Researcher: The target is transcription elongation factor GreA from the PVC group.

Target sequence: MEKVYMSKDGYQRLTNELDEMKNVKRADIQEAIATARAFGDLKENAEYHAAREAQGLLEAKIRQLEDKLARTEIVDSSNIPTDAIHFGAKVEVKDLDTGDIENYELVGAGDDDPMNDKILVSSPFAQALLEHKVNDEVEVNAPAGVLRFKILKIEY

Starting binder: SSEEWRALSVEEKIAVLFRRFLRNVNQLMVIMAGQDGPEKQEQFIMPVMKAAEEFLEKVARVLRGEDDDEGEELER

Structure prediction before any mutation:
């Protein structure tokens, strides 16, 4: 399993989300199970079986987030050289096949928002950009063919 | 280029726009890879729907003859 990188604020937000799942959503599902039991025969009770399935899904989500946080490395960018792409970079790229100019911010888990061009540093797209400098040309292997970009600008 | 775009038939223009749409989806797949949980996977649908809406708008503009600014092509 790979290391997970995130900001200090991102780590705190995911820790708070984990606490909500453990302290609020668990209790809500336990109440739903108790309510379903009031309907009598548990073998034929669709609400009981749905609630037990939801419980299993929640517990799986809790384990996944606990594992992610246990593997997390909080990134301190204070000493990172700013002439190359690293965690937290705002990058302007040119798609070499279409000519389009695109802008992305490389963020950690918990801060990603693809609709606003905030992409996970761990994504294959961002990984292909890491450590490159302005004017570098980069290839990204994608399921339906290779994508090609030129780095135009890097900001922090 | 604008000259190459204007030389295309309506059918050829629509094919170019559709290939650019497919390219955008291919790119989204590598941007969205590694998303955790069902809620994060639903976030993949929204950018794809936005790209589809933009494609349909560009097709409509081609059909109305209002497409002079669509001169850039994936094949260049």
């Amino acid at each position: 399993m790979e290391k997970v990188y995130m900001s200090k604020d991102g780590y705190q937000r995911l820790t708070n989300e984990l606490d909500e799942m453990k302290n609020v959503k668990r209790a809500d599902i336990q109440e739903a199970i108790a309510t379903a039991r009031a309907f009598g025969d548990l073998k034929e009770n669709a609400e009981y079986h749905a609630a037990r399935e939801a419980q299993g899904l929640l517990e799986a989500k809790i384990r996944q987030l606990e594992d992610k946080l246990a593997r997390t490395e909080i990134v301190d960018s204070s000493n990172i050289p700013t002439d190359a792409i690293h965690f937290g970079a705002k990058v302007e790229v040119k798609d070499l096949d279409t000519g389009d100019i695109e802008n992305y911010e490389l963020v950690g888990a918990g801060d990603d928002d693809p609709m606003n061009d905030k992409i996970l540093v761990s994504s294959p797209f961002a990984q292909a950009l890491l450590e490159h400098k302005v004017n570098d040309e980069v290839e990204v292997n994608a399921p339906a063919g290779v994508l090609r970009f030129k780095i135009l600008k890097i900001e922090y | 280029s604008s000259e190459e775009w204007r030389a295309l038939s309506v059918e050829e223009k629509i094919a170019v726009l559709f290939r650019r749409f497919l390219r955008n989806v291919n790119q989204l797949m590598v941007i969205m890879a590694g998303q955790d949980g069902p809620e994060k996977q639903e976030q993949f649908i929204m950018p794809v729907m936005k790209a589809a809406e933009e494609f349909l708008e560009k097709v409509a503009r081609v059909l109305r003859g209002e497409d002079d600014d669509e001169g850039e092509e994936l094949e260049r």

All structures and binding effects here are computed estimates, untested by experiment.

What does Val30 to Ala, in the binder's second helix, do?

Modeller: It scores level with the start, which remains the incumbent. Valine touches target Phe125, Val140 and Ala142 and forms a backbone hydrogen bond with Phe125. Alanine keeps only Ala142, so the extra bulk seems dispensable.

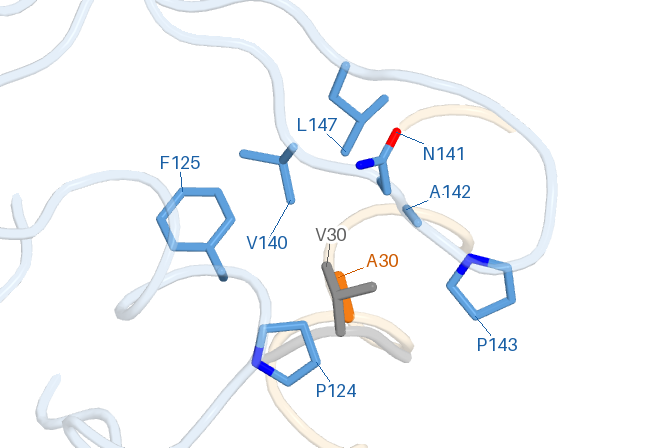
Val30 to Ala near target Phe125 and Ala142, with the old side chain gray, the new orange and target residues blue. The close-ups each come from a single predicted structure, whose polar contacts are dashed; the text goes by what most predictions agree on, which may be fewer bonds.

Researcher: And Arg23 to Glu with Gln27 to Arg, on that helix?

Modeller: That design scores far below the start. Arg23 originally forms salt bridges with target Asp95 and Asp97, while Gln27 hydrogen-bonds to target Glu102 and Tyr104. The aspartates might repel glutamate, but no reliable complex emerges to separate the substitutions.

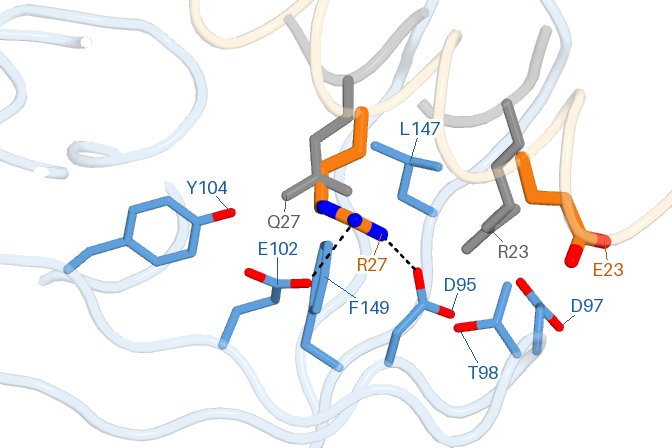
Arg23 to Glu and Gln27 to Arg near target Asp95, Asp97 and Glu102.

Researcher: What about Gln27 to Leu with Ile31 to Arg?

Modeller: It is a poorer predicted binder, with uncertain placement. Leucine cannot make glutamine's side-chain hydrogen bonds, and arginine brings charge where Ile31 rests against target Tyr104, Ile119 and Phe125. Either could hurt.

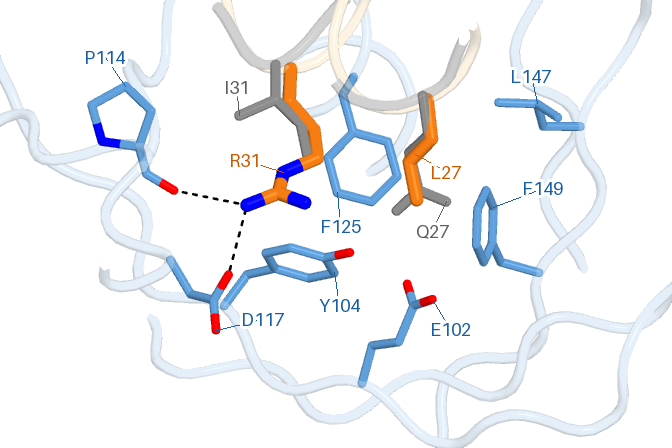
Gln27 to Leu and Ile31 to Arg near target Tyr104 and Phe125.

Researcher: Arg23 to Met alone?

Modeller: Far inferior by the score. Methionine cannot form arginine's salt bridges, but without a dependable pose the cause stays open.

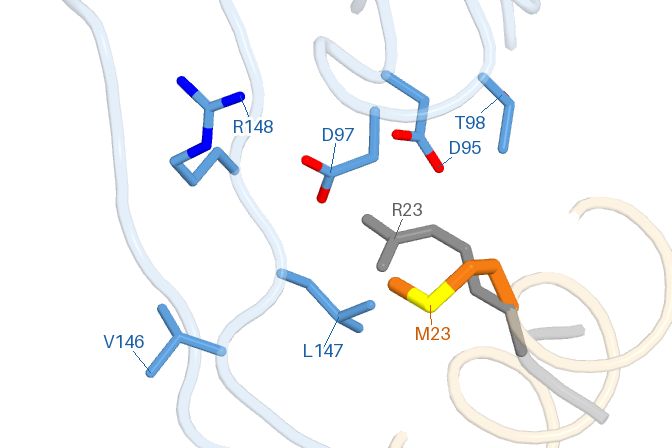
Arg23 to Met near target Asp95 and Asp97.

Researcher: How do Arg23 to Leu, Asn24 to Lys and Val30 to Ala fare together?

Modeller: They score above the start, and all carry forward. Lys24 pairs with target Glu102, where asparagine had no steady partner. That plausibly helps, though it is not isolated. Ala30 retains the backbone bond to target Phe125, and Leu23 lies against target Thr98, so Arg23's salt bridges are dispensable in this combination.

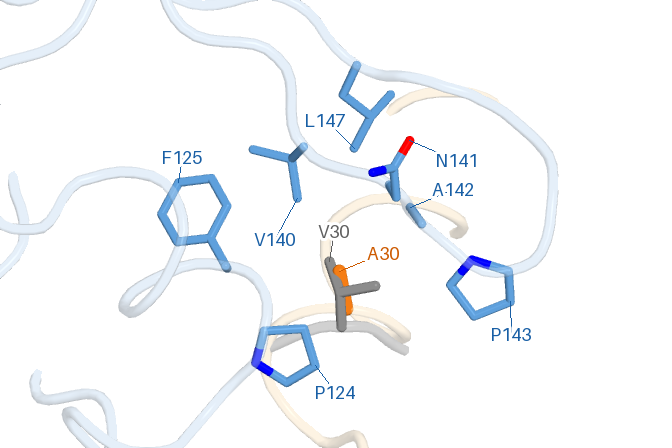
Val30 to Ala near target Phe125, Val140 and Ala142.

Researcher: What does Asn26 to Leu, also in the second helix, do to this incumbent?

Modeller: It gives a much poorer predicted binder with no settled position. Asn26 hydrogen-bonds to the backbone of target Ala144 and Gly145. Leucine is similar in size but lacks the amide, which probably matters.

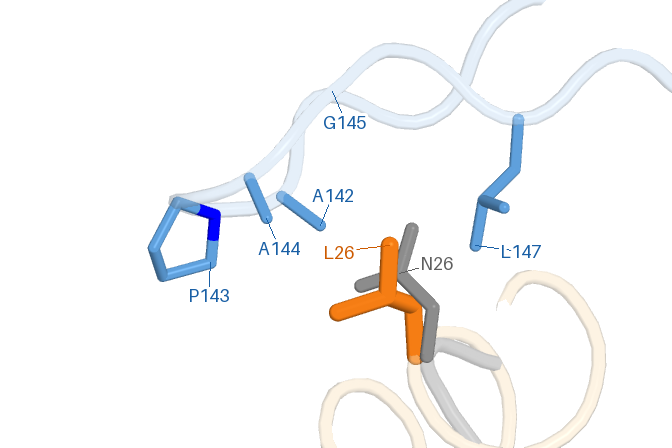
Asn26 to Leu near target Ala144 and Gly145.

Researcher: And Ala30 to Met with Lys50 to Phe, the latter in the third helix?

Modeller: The pair scores below the incumbent. Met30 reaches target Pro124 and Phe125, but the backbone bond to Phe125 disappears, as does Asn26's bond to target Ala144, suggesting crowding. Phe50 loses lysine's faint contact with target Met115.

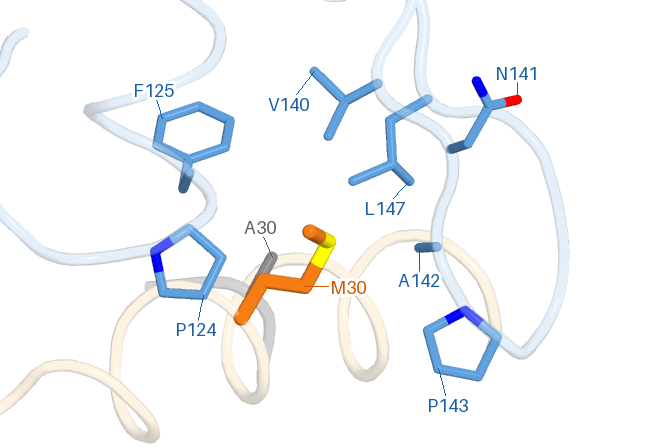
Ala30 to Met near target Pro124, Phe125 and Ala142.

Researcher: Asn26 to Leu together with Gln27 to Leu?

Modeller: This falls far below the incumbent and cannot be placed reliably. Both amides are gone, presumably taking their bonds to target Ala144, Gly145, Glu102 and Tyr104. Leu26 was already very costly alone, so Leu27's share is unclear.

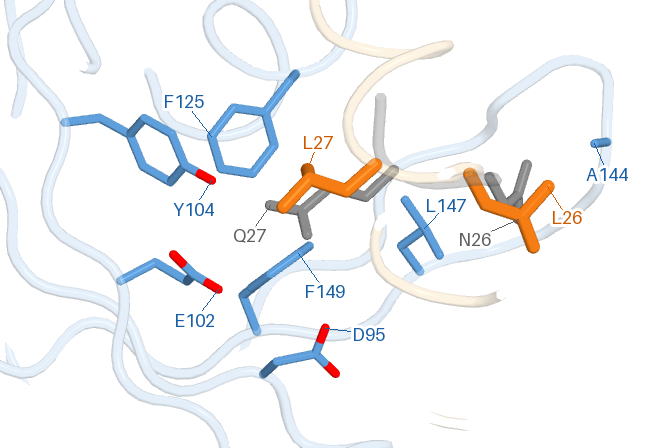
Asn26 to Leu and Gln27 to Leu near target Glu102, Tyr104 and Ala144.

Researcher: What about Arg20 to Lys with Lys50 to Arg?

Modeller: That is a better predicted binder and becomes the incumbent. In the second helix, Lys20 stays against target Thr98 but gives up a salt bridge to target Asp100. The longer Arg50 lies along target Met115 and hydrogen-bonds to its backbone, while binder Gln43 gains a bond to target Asp112. These additions may outweigh the loss, though neither substitution is isolated.

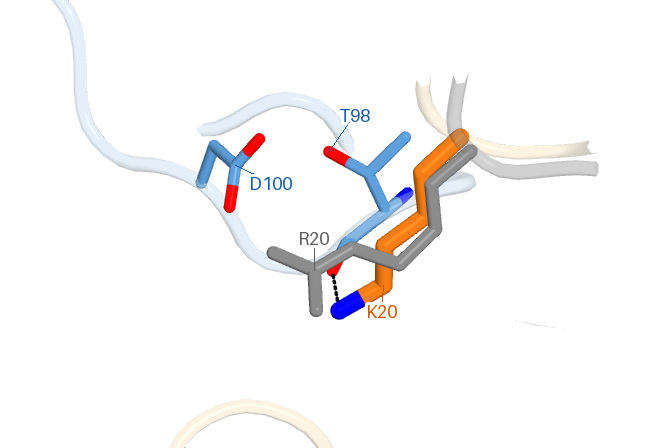
Arg20 to Lys near target Thr98 and Asp100.

Researcher: How about Ile31 to Tyr, Arg50 to Leu and, in the binder's tail, Glu73 to Tyr?

Modeller: The design is far inferior by the score, and its pose is uncertain. Tyr31 may overfill isoleucine's hydrophobic site, and Leu50 cannot reproduce arginine's hydrogen bond. Removing Glu73's negative charge near target Asp100 does not rescue the combination.

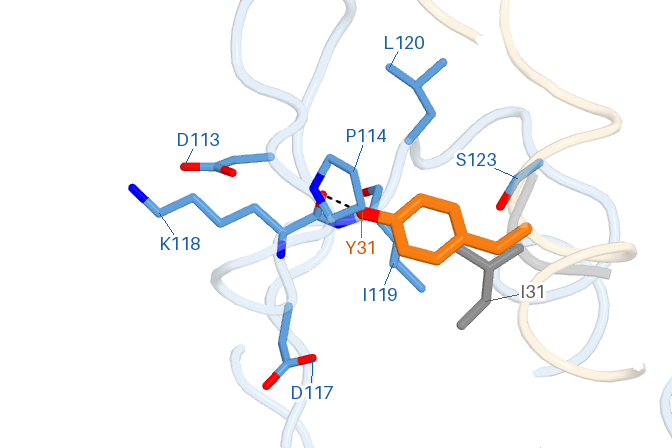
Ile31 to Tyr near target Pro114, Ile119 and Leu120.

Researcher: Asn26 to Phe with Met46 to Val?

Modeller: It scores far below the incumbent, with no trustworthy complex. Phe26 lacks the amide, as Leu26 did. Shortening Met46, which meets target Met115 from the third helix, could also contribute.

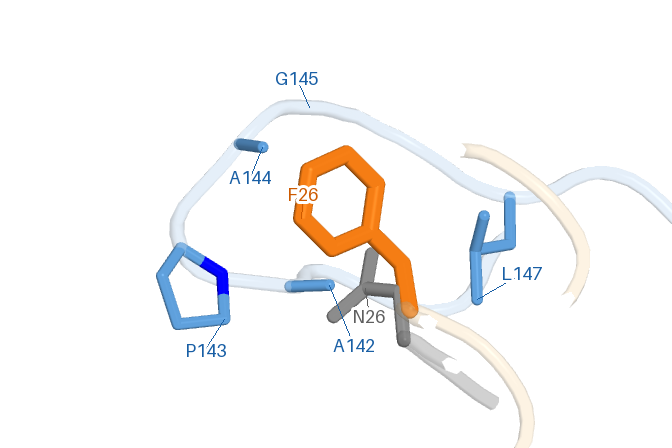
Asn26 to Phe near target Ala144 and Gly145.

Researcher: And Gln27 to Arg, Arg50 to Met and the loop substitution Gln35 to Ala?

Modeller: Together they make a poorer predicted binder. Arg27 forms salt bridges with target Asp95 and Glu102, but Lys24 loses its own to Glu102, suggesting competition. Ala35 only grazes target Leu120, which glutamine covered, and Met50 loses the backbone bond to target Met115.

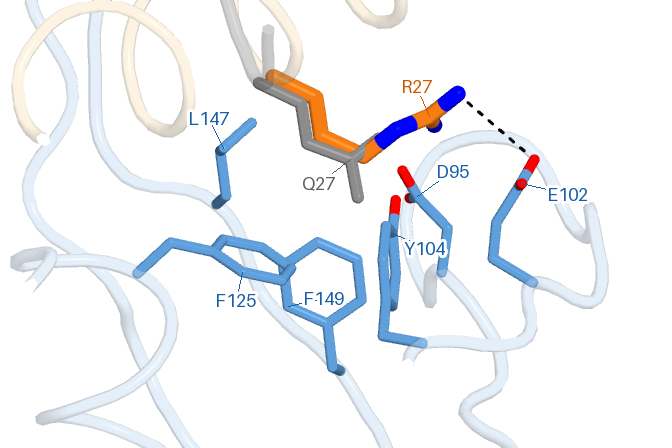
Gln27 to Arg near target Asp95, Glu102 and Tyr104.

Researcher: What happens with Arg19 to Met, Lys24 to Arg and Gln43 to Ser?

Modeller: The design scores below the incumbent. Arg24 keeps a hydrogen bond to target Tyr104 but, despite its charge, loses the Glu102 bridge. The shorter Ser43 loses its bond to target Asp112 and most contact with target Pro114. Met19 gives up only a marginal touch on target Asp97. Their individual costs are unresolved.

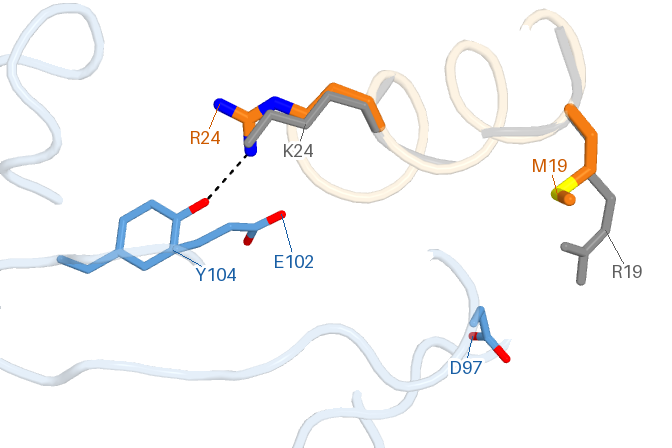
Arg19 to Met and Lys24 to Arg near target Asp97, Glu102 and Tyr104.

Researcher: Ile31 to Lys alone?

Modeller: A much poorer predicted binder. Lysine still meets target Tyr104, Ile119 and Phe125, even adding a hydrogen bond to Tyr104, while binder Gln43 loses its bond to target Asp112. The likely penalty is burying a charge among hydrophobic side chains.

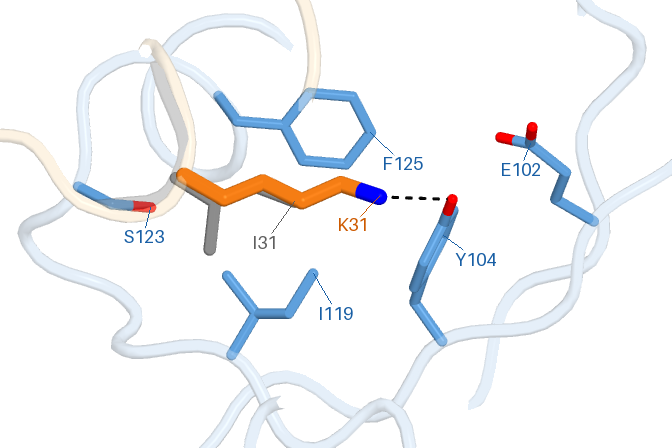
Ile31 to Lys near target Tyr104, Ile119 and Phe125.

Researcher: And Pro47 to Leu, in the third helix?

Modeller: It scores far above the incumbent and replaces it. Both residues touch target Pro114 and Met115. Binder Met32 gains contact with Pro114 as Phe44 loses it, and the links from Asp36 to target Lys68 and Gln43 to target Asp112 disappear. These contacts hardly explain the gain. Leucine may steady the helix, since proline lacks the backbone NH used in helical hydrogen bonding.

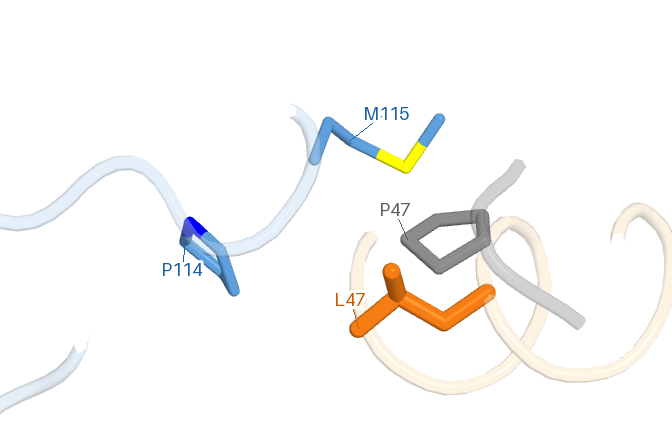
Pro47 to Leu near target Pro114 and Met115.

Researcher: What about Gln27 to Lys, Ala30 to Val and Asp68 to Gly?

Modeller: That design is inferior by the score. Lys27 pairs with target Asp95 and Glu102 while Lys24 loses its bridge, echoing Arg27. Val30 regains packing against target Phe125 and Val140, which made little difference earlier. Binder loop position 68 has no steady partner either way.

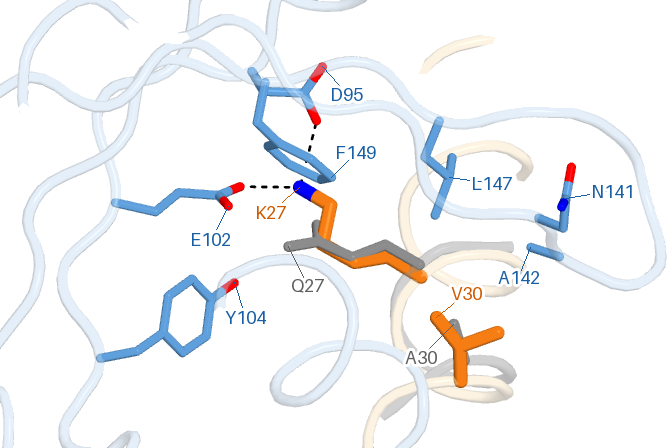
Gln27 to Lys and Ala30 to Val near target Asp95, Glu102 and Ala142.

Researcher: Which design is best overall?

Modeller: The one carrying Arg20 to Lys, Arg23 to Leu, Asn24 to Lys, Val30 to Ala, Pro47 to Leu and Lys50 to Arg. It scores far above the start, with a confidently predicted interface.

Its sequence: SSEEWRALSVEEKIAVLFRKFLLKVNQLMAIMAGQDGPEKQEQFIMLVMRAAEEFLEKVARVLRGEDDDEGEELER

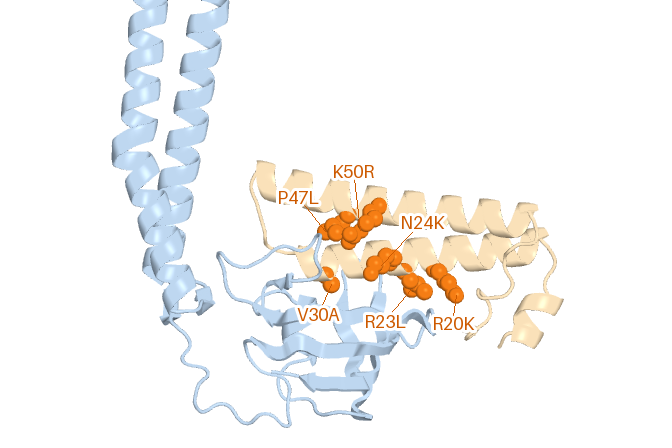
The final complex, with the target pale blue, the binder pale orange and substituted side chains as orange spheres.

Researcher: What does this target want from a binder?

Modeller: On the binder's second helix, the predictions favor Asn26 bonding to the target backbone, neutral Gln27 and positive Lys24 sharing target Glu102, and hydrophobic Ile31 against target Tyr104, Ile119 and Phe125. Position 30 suits alanine or valine. On the third helix, they favor leucine over proline at 47, with Met46 and Arg50 alongside it at target Met115.

They disfavor hydrophobic replacements at 26, positive charge at 31 and, less certainly, positive charge at 27 or bulky residues at 30 and 31. Position 23 needs care, since methionine alone scores poorly while leucine is accepted alongside Lys24 and Ala30.